The target is a secreted protein from Micrococcaceae, possibly represented here by a single domain. Its site combines a patch of β-strands with the surrounding loops and short helical stretches. The binder is a helical minibinder of 84 residues.

Target sequence: MRSGPNPLLPLRAAALTAAGLVLLTGCGSSTAQVEAAEDAANPECAPAMLAMPEQISGQDQRQTSSQGTTAYGDPSAAVVRCGVTPPEPTTDLCTRVNGVDWLIRDLESDNQWQATTYGRDPAFEITFDTTVVPSSTALVDLGSAVSTVPQDSECLSVDEVPQT

Starting binder sequence: SREAELLRKLKQFKAQIVKIAELERKGRDADLIYDLQIAAGEEIMETFGLTEDELVDKVRALGLDDEEEAVLEEYRRRYRAAQQ

Here is the predicted structure of the unmutated complex.
């Protein structure tokens, strides 16, 4: 004996399919969650943040959750914060890229590195994943934006750093 | 003075060598610092009118241990590769 298919099952399956499609379409562009730096409201951050590039290493700029910040890539491969505390003299590696002096820190976590401008107030902090963003390219591309804040001191040698 | 500025830049260049050696002892990727070092070396050579050999000799004169010497030799290989 042939029993007819239940016609209500196709309608319910279609509804579940439509609900599934709605869930899948919710994965559009998202805002990167970034904590604002201490001095993010500094007026000198505004022209620098406006000058930030639209891409770094093929990673598109995206919206962030906070003032004085921007991010690149999804998941974020580079995150920029304006208004971090300007570094004091340190024995940490300090190097010049594209006319900007940077302090370089190994975050010792998943190829993450941090570069902070030296000798500028406000200072800029860039945190990036070196497997996605080659470090020198990121610092070259940021140079003109961070240079809108004038420099008042240069990287020291290790011998010039006050005793710790 | 110009000599004091050069000495400061050479010491900063050596600090990059020390950092690379530290990273390599930890099994970390040092390509970041090598890339910065190529840029720093080019700036020193251009600013002070040095050849690669003169830069390398001046950095050696600051004193390098065996690991640091190996890093300097790798810098030379990378710098020459980037010139091609």
């Amino acid at each position: 004996m042939r029993s007819g298919p239940n016609p209500l099952l196709p309608l319910r399956a279609a509804a579940l399919t439509a609900a599934g499609l709605v869930l899948l379409t919710g994965c559009g562009s998202s805002t990167a969650q970034v904590e604002a730096a201490e001095d993010a409201a500094n007026p000198e951050c505004a022209p620098a943040m406006l000058a930030m590039p639209e891409q770094i290493s093929g990673q598109d700029q995206r919206q962030t959750s906070s003032q004085g910040t921007t991010a690149y890539g999804d998941p974020s491969a580079a995150v920029v914060r304006c208004g971090v505390t300007p570094p004091e003299p340190t024995t940490d590696l300090c190097t010049r890229v594209n006319g900007v002096d940077w302090l370089i820190r190994d975050l010792e976590s998943d190829n993450q590195w941090q570069a902070t401008t030296y000798g500028r107030d406000p200072a800029f902090e860039i945190t990036f994943d070196t497997t996605v963003v080659p470090s020198s390219t990121a610092l070259v591309d940021l140079g003109s934006a961070v240079s809108t804040v004038p420099q008042d001191s240069e990287c020291l040698s290790v011998d010039e750093v006050p005793q710790t | 003075s110009r000599e004091a500025e050069l000495l400061r830049k050479l010491k900063q260049f050596k600090a990059q060598i020390v950092k690379i050696a530290e990273l390599e002892r930890k099994g970390r990727d040092a390509d970041l610092i090598y890339d910065l070092q190529i840029a720093a070396g080019e700036e020193i050579m251009e600013t002070f009118g040095l050849t690669e050999d003169e830069l390398v000799d001046k950095v050696r004169a600051l004193g390098l241990d065996d690991e640091e010497e190996a890093v300097l030799e790798e810098y030379r290989r990378r710098y020459r590769a980037a010139q091609q």

All structures and binding effects described here are computed predictions, not measurements.

In the starting model, binder helix 1 runs from the target's Asp159 and Glu160, past Cys155 and Thr95, to Trp113. The following loop faces the target's Asp106, and helix 2 lies across Leu93, Ile104, Trp113 and Phe128. Each candidate introduces replacements into the baseline, the best binder so far, and is compared with it.

The first candidate, K26R with R28E, ranks far lower, and no reliable bound arrangement emerges. In the baseline, binder Lys26 and Arg28 form salt bridges with the target's Glu108 and Asp106, respectively. Arginine preserves the charge at position 26, whereas glutamate reverses it at 28, so repulsion from this acidic patch is the likelier cause.

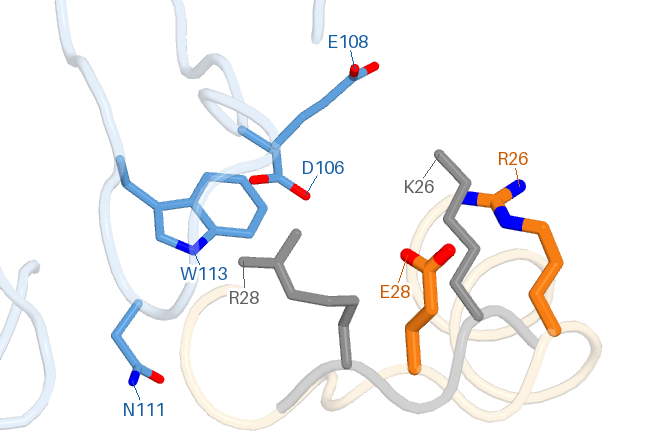
R28E and K26R near target Asp106, Glu108 and Trp113, with old side chains in gray, new ones in orange and target residues in blue. Throughout, dashed lines are the polar contacts of just the one model drawn; only those that persist from model to model count as bonds in the text.

R8E with D29M is predicted to destabilize the complex severely. Binder Arg8 rests against the target's Glu160, and its replacement puts two negative charges close together. Position 29 only grazes the target before and after. The binder also loses Gln12's hydrogen bond to the target's Leu156 backbone and Lys19's contact with Trp113, suggesting that repulsion unsettles helix 1.

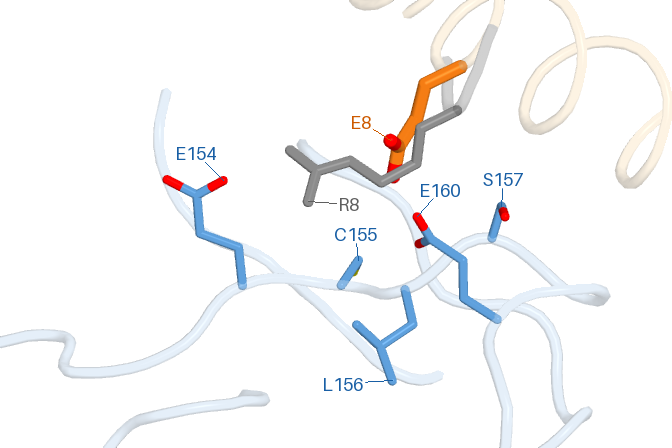
R8E with target Glu154, Ser157 and Glu160.

The calculation strongly disfavors R8M with K11R. Binder Met8 gives up the target's Glu160 and merely brushes Ser157. Arg11, although still positive, keeps neither the salt bridge to target Asp159 nor the contact with Ser157 that lysine provides, and binder Gln12 loses its bond to the Leu156 backbone. Avoiding repulsion thus seems insufficient without productive charge pairing.

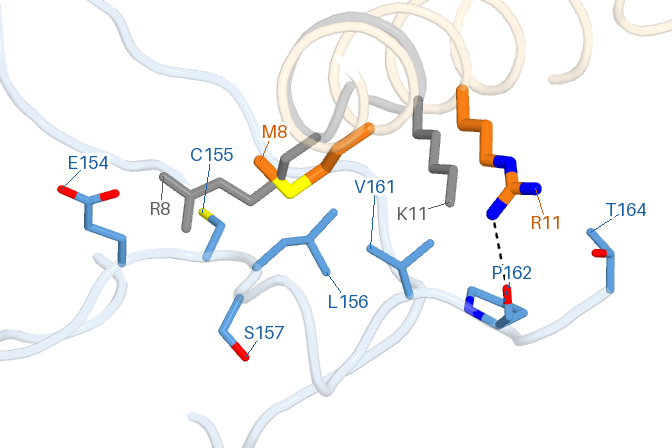
R8M and K11R with target Glu154, Leu156 and Ser157.

Q16H with Y75F is predicted to boost binding. Like glutamine, binder His16 contacts the target's Leu93 and hydrogen-bonds to Thr95, while position 75, in helix 4, makes no lasting target contact in either form. The rigid imidazole may fit more snugly, but the unchanged contacts neither explain the gain nor assign it to one replacement. Both enter the baseline.

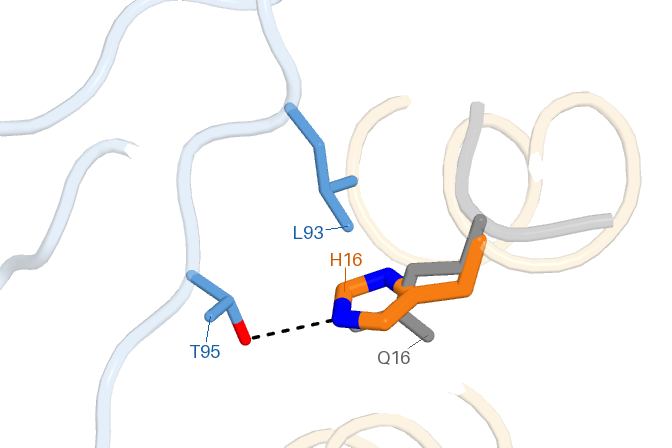
Q16H with target Leu93 and Thr95.

Combining Q12M and I33M gives a candidate that ranks lower. Methionine at binder position 12 trades hydrogen bonding to the target backbone around Cys155 for contact with Cys94 and Ser157. Met33, in helix 2, still meets the target's Leu93 and Trp113. The lost bonding or the greater flexibility of methionine could each contribute.

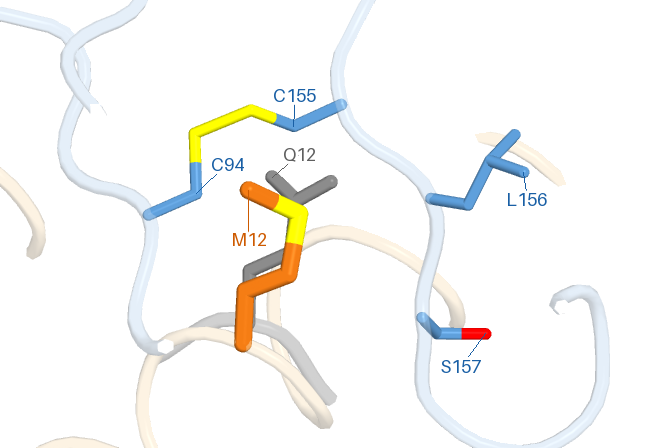
Q12M with target Cys94, Cys155, Leu156 and Ser157.

L32S with E43K is predicted to diminish binding sharply. Binder Leu32 covers the target's Trp113 and Phe128 and reaches Ser135 and Ser136. Serine hydrogen-bonds to Thr130, and its backbone to Ser135, but it leaves both aromatic rings, probably a poor exchange. Further along helix 2, Lys43 loses glutamate's contact with the target's similarly positive Arg96, which may add to the penalty.

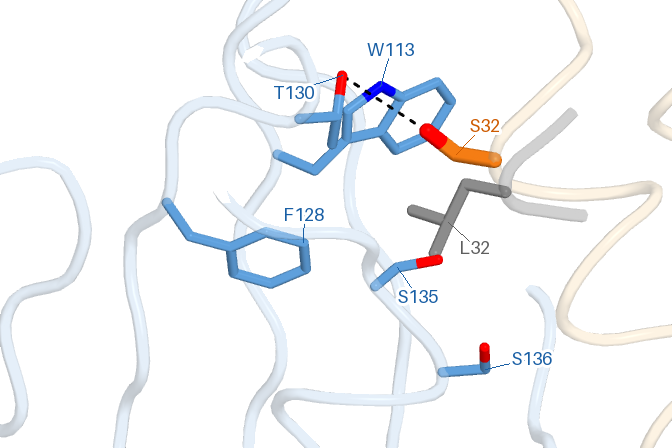
L32S with target Trp113, Phe128, Thr130 and Ser135.

The pair A39I and A82R is predicted to stabilize the complex. Binder Ala39 hardly reaches the target's Arg96, whereas the larger isoleucine settles against Val97, plausibly extending the hydrophobic footprint of helix 2. This comes despite lost contacts between binder Leu36 and target Ser136, and binder Glu43 and target Arg96. Position 82 stays off the interface, though an indirect contribution cannot be excluded. Both replacements are carried forward.

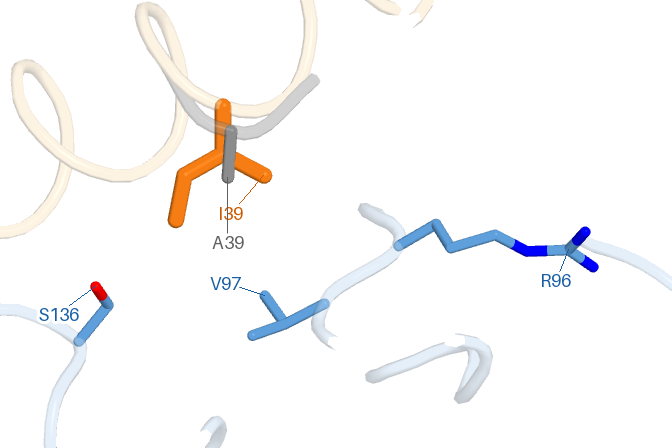
A39I with target Arg96, Val97 and Ser136.

I33L with L36W ranks far below the updated baseline. Binder Leu33 retains the target's Trp113 but releases Leu93. Trp36 keeps leucine's partners, target Thr95 and Ile104, and adds Ser136 and Leu139. Binder Glu43 gains a salt bridge to target Arg96, while Lys11 loses its snug contact with Asp159. The bulky indole may shift the binder, so that additional contacts come with a poorer fit.

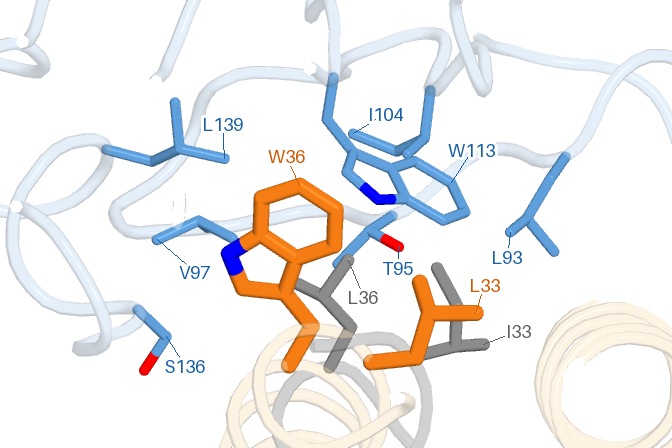
L36W and I33L with target Leu93, Thr95, Ile104, Trp113 and Leu139.

D35V with E43W is disfavored by the calculation. Binder Asp35 sits against the target's Ser135 and hydrogen-bonds to it. Valine cannot make that bond and only skims Ser135 and Ser136, suggesting a poor match for this polar loop. Trp43 finds no steady partner, in place of glutamate's marginal contact with target Arg96.

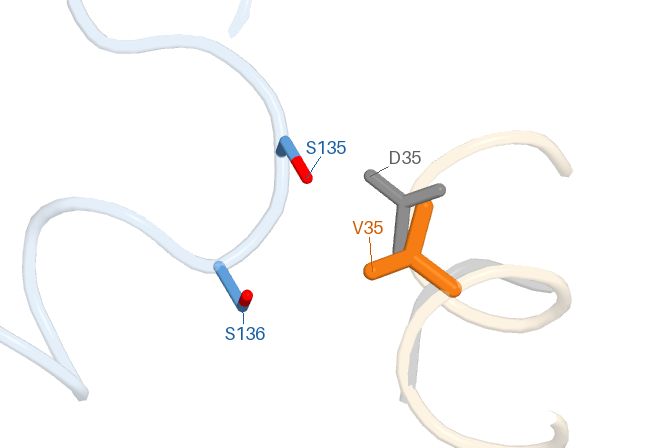
D35V with target Ser135 and Ser136.

For D35E with L36I, the prediction is a large drop in binding. The longer Glu35 moves the binder's hydrogen bond from target Ser135 to Ser136. Ile36 keeps the target's Thr95 and Ile104 and adds Val97, and binder Lys26 regains its salt bridge to Glu108. These contacts do not account for so large a loss, although side-chain length and branching may matter at these neighboring positions.

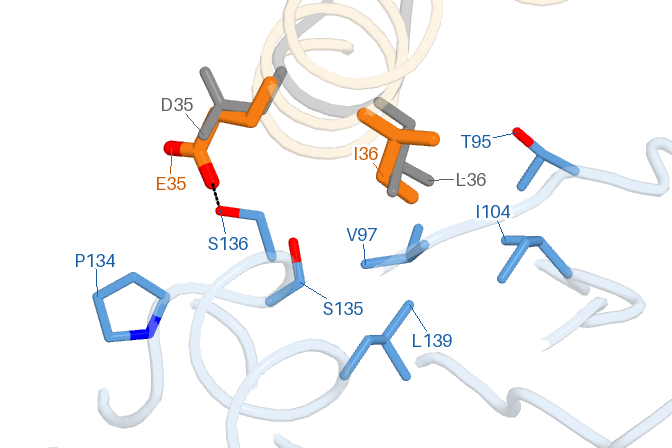
L36I and D35E with target Thr95, Val97, Ile104, Ser135 and Ser136.

K19M with R28L is heavily disfavored, leaving the model without a dependable binding mode. In the baseline, binder Lys19 lies against the target's Trp113, while Arg28 pairs with Asp106 and hydrogen-bonds to the Ser109 backbone. Leucine can supply neither polar interaction. The result resembles that of the earlier R28E candidate, pointing to the arginine, though Met19 may share responsibility.

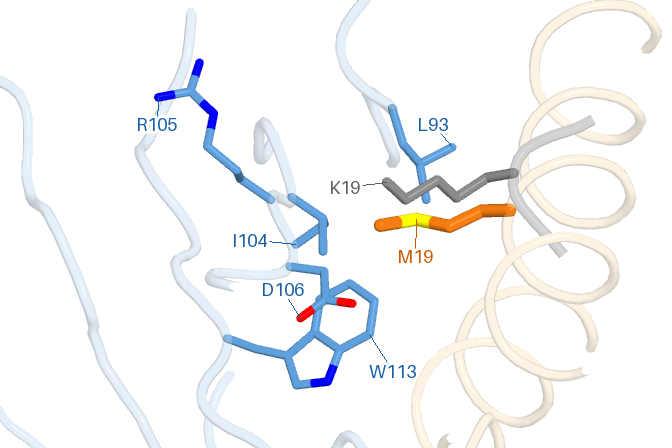
K19M with target Leu93, Ile104, Asp106 and Trp113.

Q12L with A40T leaves predicted binding essentially unchanged. Binder Leu12 replaces the hydrogen bond to the target's Cys155 backbone with close contact at Cys155 and Ser157. Thr40 hydrogen-bonds to target Thr95, which alanine scarcely reaches, while binder Lys19 leaves Trp113. Gains and losses may cancel, and Gln12's bond appears dispensable in this setting. The baseline is retained.

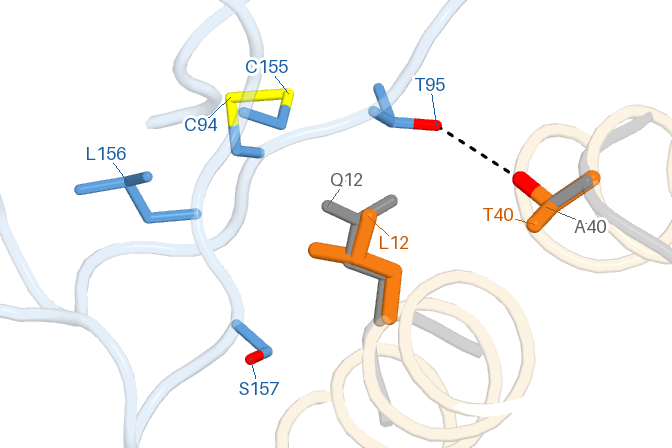
Q12L and A40T with target Thr95, Cys155 and Ser157.

R28N with L32Q is predicted to destabilize the complex greatly. The short, neutral Asn28 loses the binder's links to target Asp106 and Ser109. Gln32 keeps contact with the target's Thr130 and hydrogen-bonds to Ser135 but, like serine earlier, abandons Trp113 and Phe128. Both losses echo previous candidates, and their shares cannot be separated.

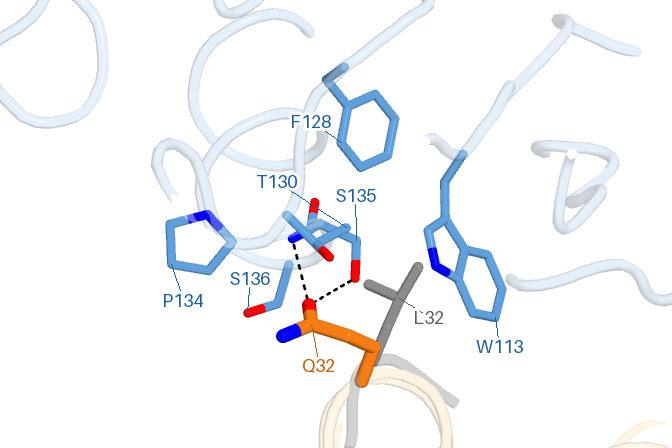
L32Q with target Trp113, Phe128, Thr130 and Ser135.

The candidate bearing L32Y and I39N ranks lower. Binder Tyr32 preserves leucine's contacts with the target's Trp113, Phe128, Thr130 and Ser135, which may explain why the penalty is milder than with serine or glutamine. Asn39 exchanges nonpolar contact with target Val97 for a hydrogen bond to the Arg96 backbone. That exchange, or tyrosine's bulk, could underlie the decline.

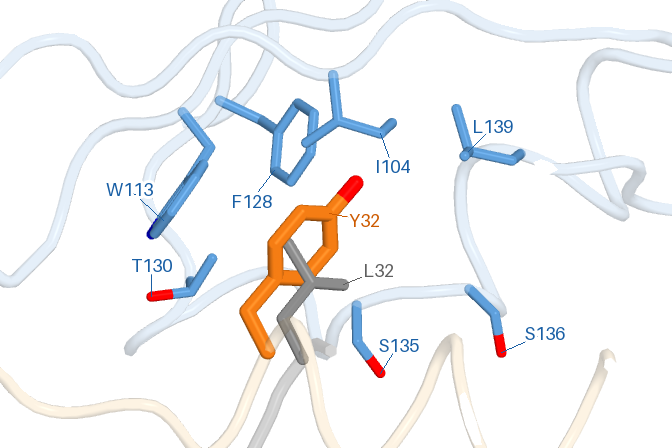
L32Y with target Trp113, Phe128, Thr130 and Ser135.

The calculation is indifferent to I33V with V59I, and neither is kept. The smaller Val33 holds the target's Trp113 but lets go of Leu93, and position 59, in helix 3, remains off the interface. Binder Leu23 and Lys26 gain contacts with target Asp106 and Glu108, respectively, as Lys19 leaves Trp113. Losing Leu93 therefore seems tolerable, and probably does not explain the earlier I33L result alone.

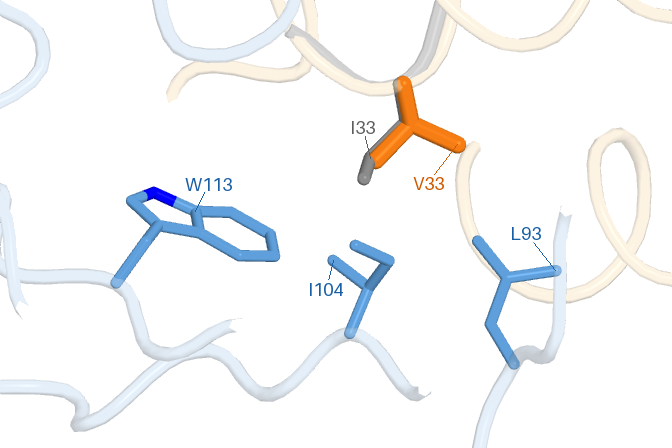
I33V with target Leu93, Ile104 and Trp113.

E5D with L36M is predicted to diminish binding. Shortening binder Glu5 withdraws a negative charge from the target's Glu154, which would be expected to help, and Met36 meets the same target residues as leucine, Thr95 and Ile104. The contacts offer no clear explanation, though the flexible methionine may fill this space less well.

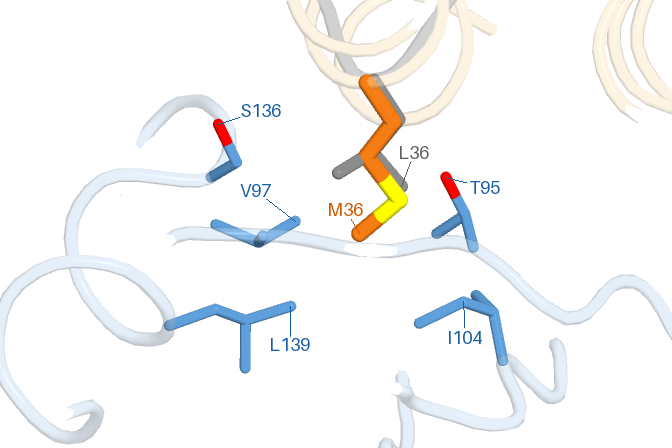
L36M with target Thr95, Val97 and Ile104.

The best design overall carries Q16H, Y75F, A39I and A82R. It ranks far above the starting binder, and its interface is modelled with confidence.

Final binder sequence: SREAELLRKLKQFKAHIVKIAELERKGRDADLIYDLQIIAGEEIMETFGLTEDELVDKVRALGLDDEEEAVLEEFRRRYRARQQ

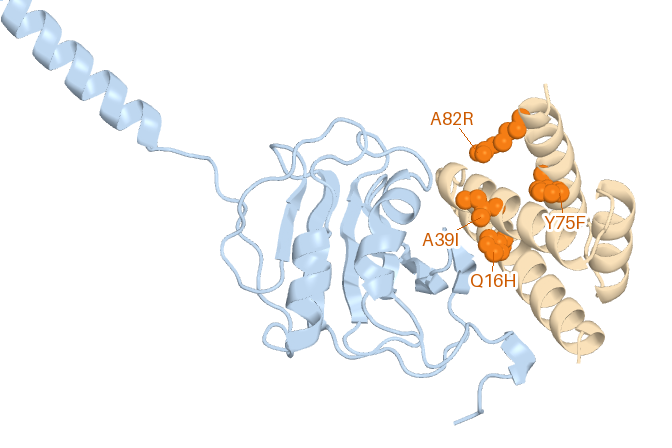
The final complex, with the target in pale blue, the binder in pale orange and side chains that differ from the start as orange spheres.

The predictions favor a hydrophobic center flanked by positive charges, although paired replacements make each assignment an inference. On binder helix 2, the preferred residues are Leu32 against the target's Trp113 and Phe128, Leu36 against Thr95 and Ile104, and Ile39 against Val97. Isoleucine or valine serves at binder position 33, and the short, polar Asp35 suits target Ser135. On helix 1, His16 accommodates the target's Leu93 and Thr95, while position 12 can be glutamine or, alongside Thr40, leucine.

At the edges, the calculation favors binder Arg28 opposite target Asp106, and binder Arg8 and Lys11 opposite target Glu160 and Asp159. It argues against acidic or neutral residues at binder positions 8 and 28, polar residues that leave the aromatic patch at 32, and changes of size or shape at 35 and 36. Extra hydrogen bonds or a wider contact area do not by themselves improve predicted binding.